# A helical minibinder against a Vibrio TonB C-terminal domain

The target was the TonB C-terminal domain-containing protein of Vibrio sp. HA2012: MRPNLDTSPHNLNNRIHMKARITTPLILLCSSIAYADTTPDPVKIQRYMAVYNQIIDRKLDDVSAFKGNACELTVYLTREGHVEYVDMENQGELCRKAFNAVWSINRFPLPADWKIARELTKFRETIRP

The starting design was a 93-residue minibinder: MSAEELYDLIRAQVRKVYIAAQQGEENAEELYIELMFLFTKFLERLVEEGLLKKGQRRKYFREFIRRFQEAIRDGDEEGVDEAIAFVRKLMRQ

Folding the sequences together gives this model.
Amino acid sequence: MRPNLDTSPHNLNNRIHMKARITTPLILLCSSIAYADTTPDPVKIQRYMAVYNQIIDRKLDDVSAFKGNACELTVYLTREGHVEYVDMENQGELCRKAFNAVWSINRFPLPADWKIARELTKFRETIRP
Amino acid sequence: MSAEELYDLIRAQVRKVYIAAQQGEENAEELYIELMFLFTKFLERLVEEGLLKKGQRRKYFREFIRRFQEAIRDGDEEGVDEAIAFVRKLMRQ
Repeated sequence: MRPNLDTSPHNLNNRIHMKARITTPLILLCSSIAYADTTPDPVKIQRYMAVYNQIIDRKLDDVSAFKGNACELTVYLTREGHVEYVDMENQGELCRKAFNAVWSINRFPLPADWKIARELTKFRETIRP
Repeated sequence: MSAEELYDLIRAQVRKVYIAAQQGEENAEELYIELMFLFTKFLERLVEEGLLKKGQRRKYFREFIRRFQEAIRDGDEEGVDEAIAFVRKLMRQ
């Protein structure tokens, strides 16, 4: 297991030490009978994705100038929920703002069950103002 | 922007982030996020120039971050220069 909370005190230096800081983790129901494929507990995954959408939206600056545009990010998380890498669809200004928003989030919540959590350690997020 | 132009920006930004972090400046996190954006662009540019495979970007991102975070943790100016040298080495493949 790779503890990213072990992102040691020095990661905290990178993210917030100067400013101090900062740092903490919020779902719906569907019938999934036909969807019991290889994805463990898709309803729970959908609930976490909704939380990720909300967390990211809270960190976005005003993006109303980008109405009609979209940016897809692929976000990679450590086992502790810290951002490890972000792949951008393009380098346009909307994607730059979305990139900055994601990297400003200290930790994304993950469920305790690793079989479910590992499906969330790589996720796609589309920003469409 | 060429890989070499991005390298020059990254070198300057690495030093800004290091100084801000060591001096407890409020904007160190903002400067660090800008560095991550520049390095992400640099890796993509290396792929476009044929110097890097797309699948290698995450590996080298992690390695750069590891080197730089160790330098910040230890207050190691030589470690900063080594992190910069790592970035330069990626261009020279």

The site spanned a target helix carrying R96, F99, N100, W103 and S104, strands carrying Y76 and E84 to M88, and the loop residue Q91. Binder helix 2 lay mainly against the target helix and M88, while helix 3 faced the strands. All structures and outcomes here are computed, not measured, and real binding may differ. Every mutation was in the binder, and each variant was made from and compared with the best design so far.

## Position 61 and the periphery

The first variant combined Y32F, E34S and F61E, and predicted affinity fell sharply. Binder F61 had rested on target Y85 and W103, and binder E34 had formed a salt bridge with target R96. The binder now docked differently, with its F32 against target W114, S34 hydrogen-bonded to R79 and E61 paired with R118. Losing both an aromatic contact and a charge pair probably destabilized the original arrangement.

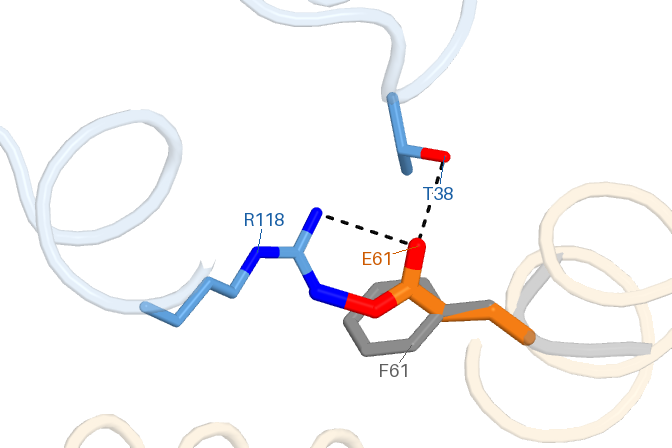
F61E near target T38 and R118, with the old binder laid onto the new pose, the old side chain gray, the new one orange and target residues blue. The close-ups each come from a single predicted structure, whose polar contacts are dashed; a bond that most other predictions lack is treated as absent in the text.

E25L with R73H left predicted affinity essentially unchanged. Binder loop position 25 stayed clear of the target. In helix 3, H73 gained a contact with target R15, outside the main site, to no evident benefit.

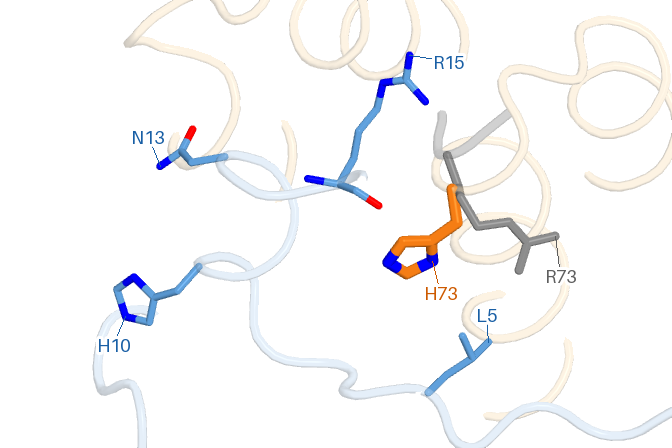
R73H with target L5, H10, N13 and R15.

G24I with F61V underperformed in silico. Binder loop position 24 made no stable contact either way. V61 still reached target Y85 but lost W103, and as the binder shifted, its M36 left target F99. New contacts from binder R57 to Y85 and I65 to W103 did not make up the difference. Valine was probably too short to span the two target rings.

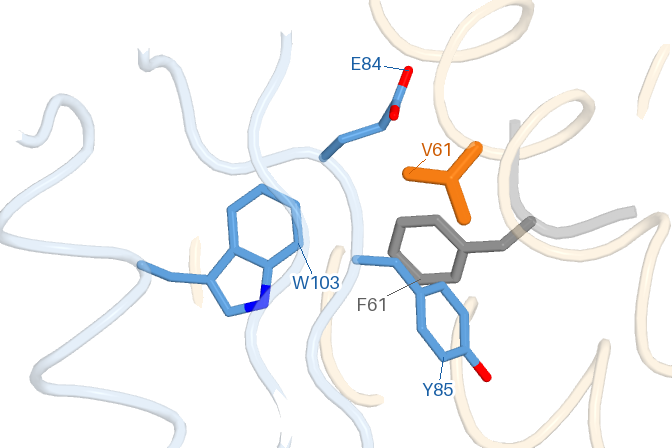
F61V with target E84, Y85 and W103.

## The start of helix 2 and position 58

E29Q with R58K was predicted to strengthen binding. Binder position 29 had grazed target R15 and S104 and now grazed only S104, while K58 lay against target Y76 and Y85 as the arginine had. These similar contacts did not explain the gain or show which mutation produced it. Both were carried forward in the new best design so far.

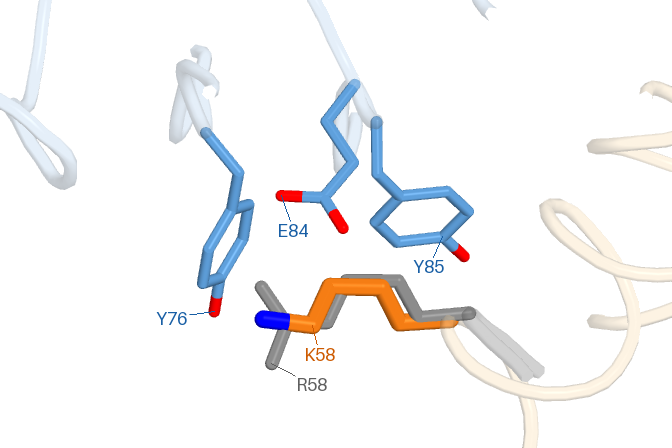
R58K with target Y76, E84 and Y85.

Predicted affinity dropped steeply with Q29H and E34K. Binder H29 kept the marginal contact with target S104, but K34 lost the light contact that E34 still made with target R96. Replacing an acid with a base beside that arginine may have been electrostatically costly.

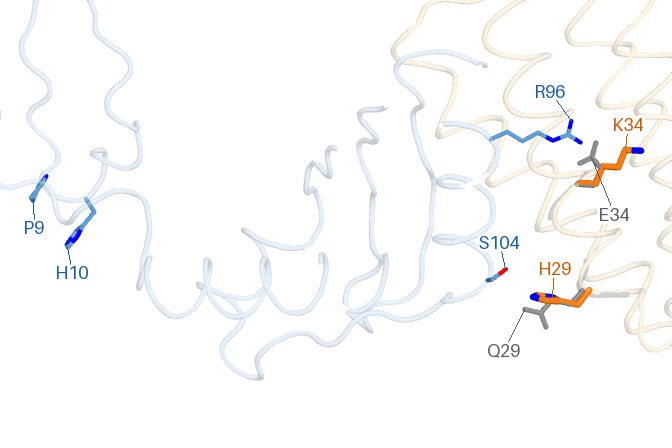
Q29H and E34K with target P9, H10, R96 and S104.

The combination of Q29V, F37L and K58E underperformed severely in silico, and the binder could not be placed reliably. Its Q29 had been peripheral, but F37 had covered target M88, R96 and F99, and K58 had lain on target Y76 and Y85. Leucine offers less surface than phenylalanine, and E58 would bring negative charge near target E84. Either could have contributed.

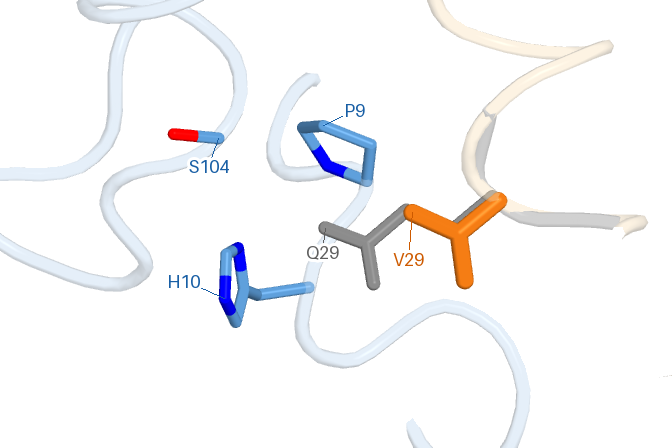
Q29V near target P9, H10 and S104, with the variant laid onto the earlier design's pose.

A21L, I33K and E34Q together were predicted to weaken binding greatly, again leaving the docking uncertain. Binder A21, in helix 1, had been outside the interface, whereas I33 had nestled against target N100, W103 and S104. The variant put a charge in that spot and removed the acid near target R96, making those the likelier causes.

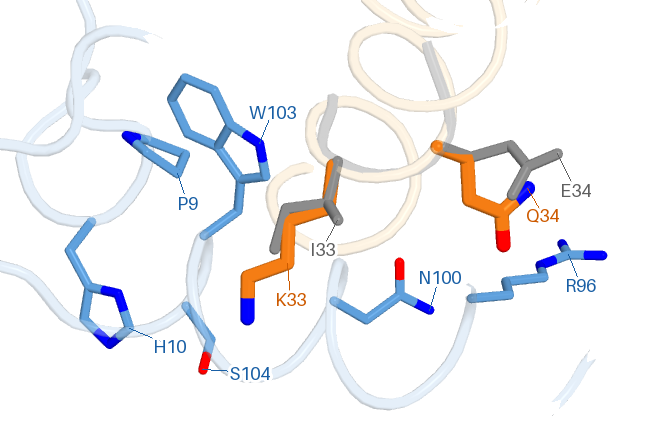
E34Q and I33K near target R96, N100, W103 and S104, with the variant laid onto the earlier design's pose.

## Helix 3 and the edges of the interface

With R57Q, Q69Y and E70D, predicted affinity fell. Binder R57 had formed a salt bridge with target D87, whereas neutral Q57 only brushed Y85. Binder position 69 exchanged faint contacts with target L5 to T7 for one with L12, and position 70 remained uninvolved. The lost charge pair was the most plausible cost.

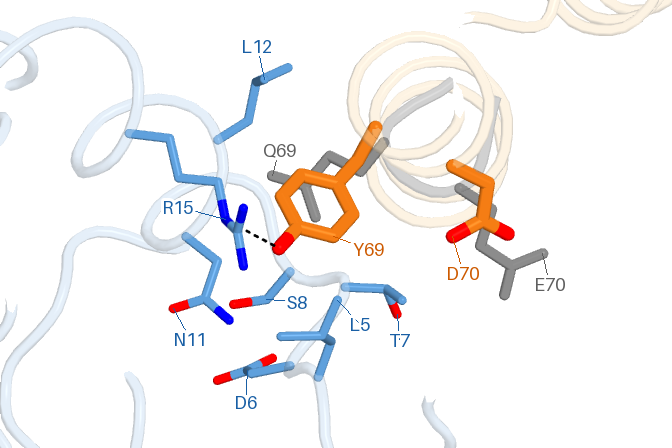
Q69Y and E70D with target L5, D6, T7, L12 and R15.

F37Y, R57K and R62K performed about as well in silico as the best design so far. Binder Y37 covered the same target M88, R96 and F99, and the lysines preserved the salt bridges to target D87 and E84. Position 62 no longer lay snugly against E84, and binder K41 slipped off target Q91. Retaining the ring and the positive charges apparently sufficed, but the mutations were not kept.

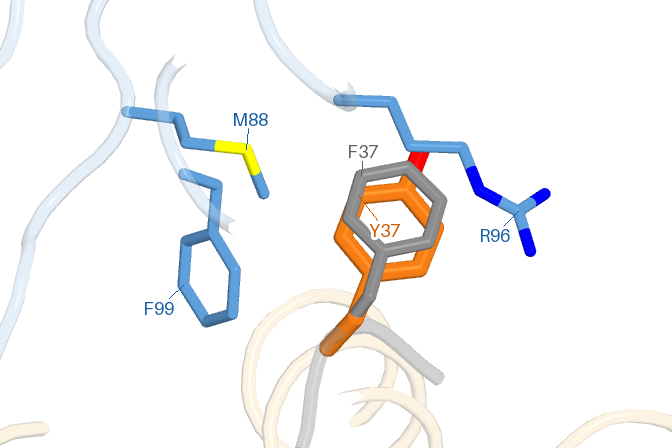
F37Y with target M88, R96 and F99.

Q29N with R73N made no appreciable difference to predicted affinity. The shorter binder side chains gave up tenuous contacts with target S104 and R15, respectively, suggesting that neither had mattered much.

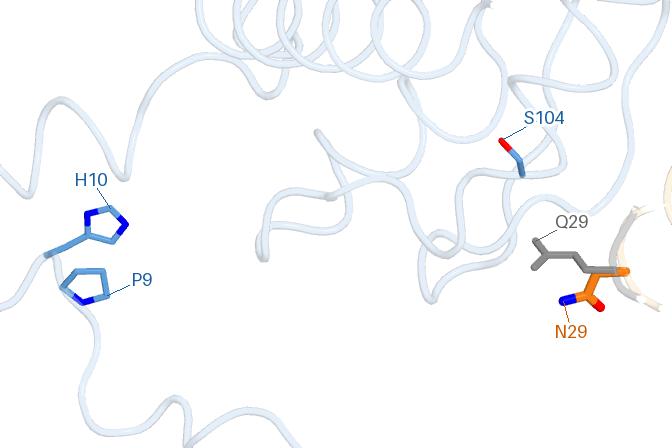
Q29N with target P9, H10 and S104.

## The patch around target F99 and W103

Predicted affinity rose with Q29R, Y32F and F37Y. Binder R29 skimmed target W103 as well as S104, F32 lost the contact that Y32 had made with target L12, and Y37 stayed on target M88, R96 and F99. Arginine can interact favorably with a tryptophan ring, but this contact was slight, and no mutation could be credited individually. All three were carried forward in the new best design so far.

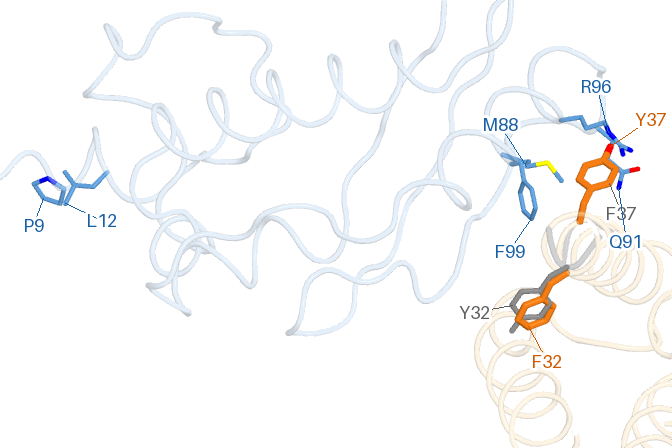
F37Y and Y32F with target L12, M88, R96 and F99.

Y37W, K41L and Q69V left predicted affinity about level and were not adopted. Binder W37 kept the tyrosine's contacts and extended to target Q91 and C95. L41 still met target Q91, position 69 stayed away from the target, and binder K58 gained a salt bridge with target E84. The patch thus had room for a larger ring, although the added contacts brought no net gain.

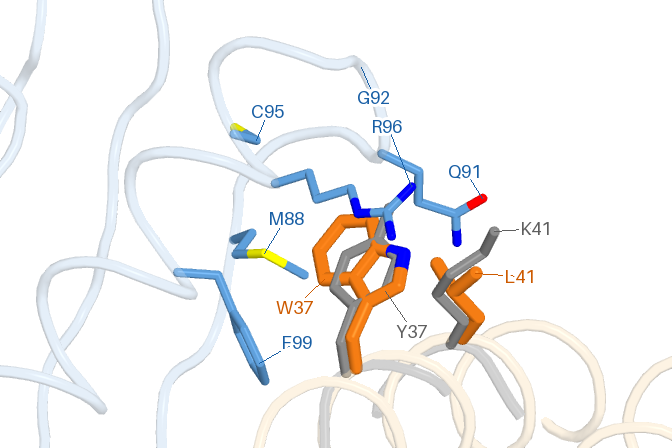
Y37W and K41L with target M88, Q91, C95, R96 and F99.

I33K with M36F was predicted to weaken binding. Binder K33 still lay on target W103 and hydrogen-bonded to S104, but no longer reached N100. F36 contacted target F99 and W103, as the methionine had. The hydrogen bond may have been poor compensation for partly burying a charge, though the more rigid F36 could also have been responsible.

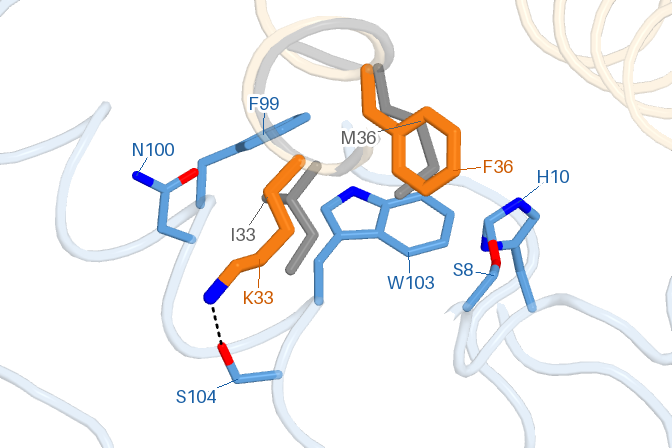
I33K and M36F near target F99, N100, W103 and S104, with the old binder laid onto the new pose.

A large fall in predicted affinity followed R29Q, I33N and Y37L. Binder Q29 met target P3 instead of W103 and S104. N33 retained only target N100, and L37 held target R96 and F99 but lost M88. The smaller or more polar side chains apparently left the hydrophobic patch poorly covered.

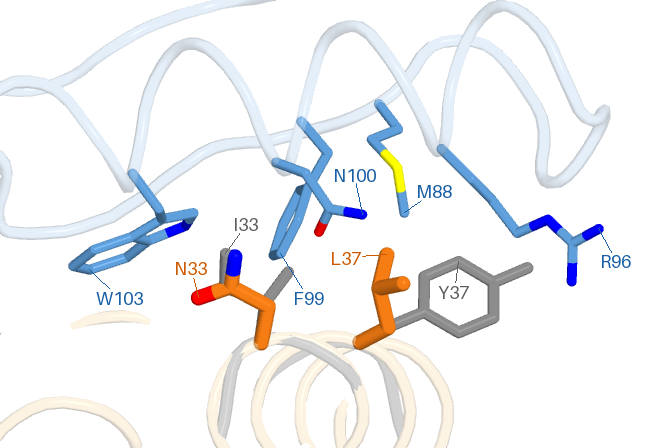
Y37L and I33N near target M88, R96, F99, N100 and W103, with the old binder laid onto the new pose.

E34K, R57N and F61K were predicted to weaken binding drastically, and no dependable complex emerged. The variant reversed the binder's charge near target R96, removed the partner of target D87, and replaced the ring between target Y85 and W103 with a charge. Each position had already been altered in a variant that underperformed, so the losses may have compounded.

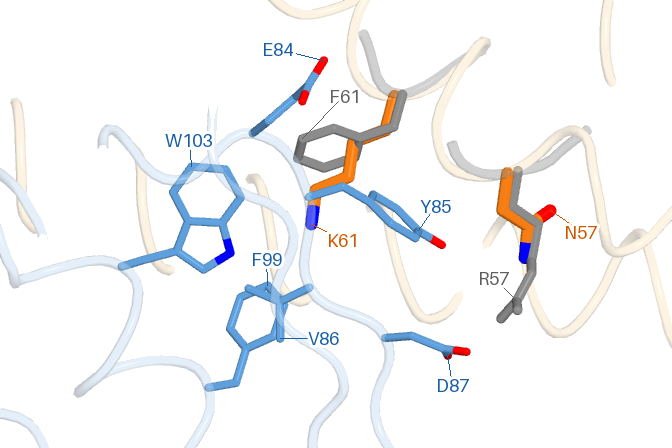
F61K and R57N near target Y85, D87 and W103, with the variant laid onto the earlier design's pose.

M36R, Y37W and K41L underperformed by a wide margin in silico, with the binder's placement unresolved. Because Y37W and K41L had been tolerated alongside Q69V, M36R was the probable cause. Binder M36 had lain against target F99 and W103, where an arginine would be hard to solvate and would sit near target R96.

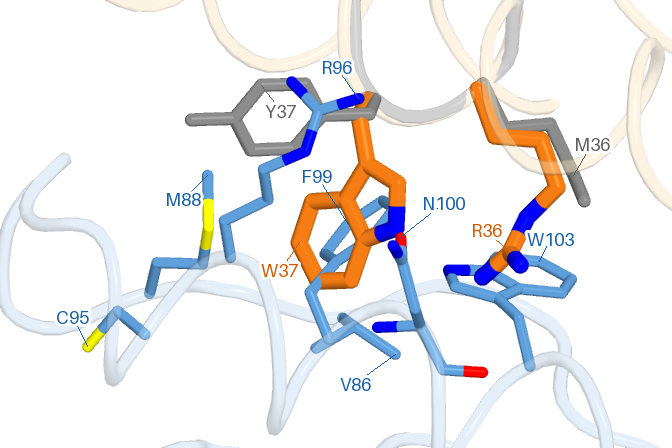
M36R and Y37W near target M88, R96, F99 and W103, with the variant laid onto the earlier design's pose.

## What the target wants from a binder

The best design overall differed from the start by E29R, Y32F, F37Y and R58K, and outperformed it in silico with a confidently modelled interface: MSAEELYDLIRAQVRKVYIAAQQGEENARELFIELMYLFTKFLERLVEEGLLKKGQRKKYFREFIRRFQEAIRDGDEEGVDEAIAFVRKLMRQ

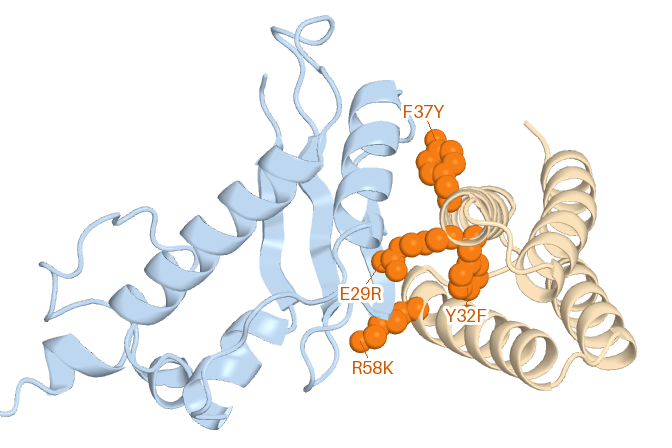
The final complex, with the target pale blue, the binder pale orange and the side chains that differ from the start as orange spheres.

The predictions favored a nonpolar center. Binder I33 covered target N100, W103 and S104, M36 covered F99 and W103, and F61 bridged Y85 and W103. Binder position 37 was best served by an aromatic ring over target M88, R96 and F99, with phenylalanine, tyrosine and tryptophan all accommodated. Binder T40, never varied, completed the contact with M88 and F99.

Around this center, the predictions favored arginine or lysine at binder positions 57 and 62, opposite target D87 and E84, and lysine at 58 against target Y76 and Y85. They also supported keeping binder E34 near target R96, since every variant that replaced it fared much worse, though always alongside other mutations. Binder positions 25, 41 and 73 appeared permissive.

On this evidence, a design should avoid charged or polar side chains at binder positions 33, 36 and 61, smaller aliphatic ones at 37 and 61, and loss of the positive charge at 57 or 58.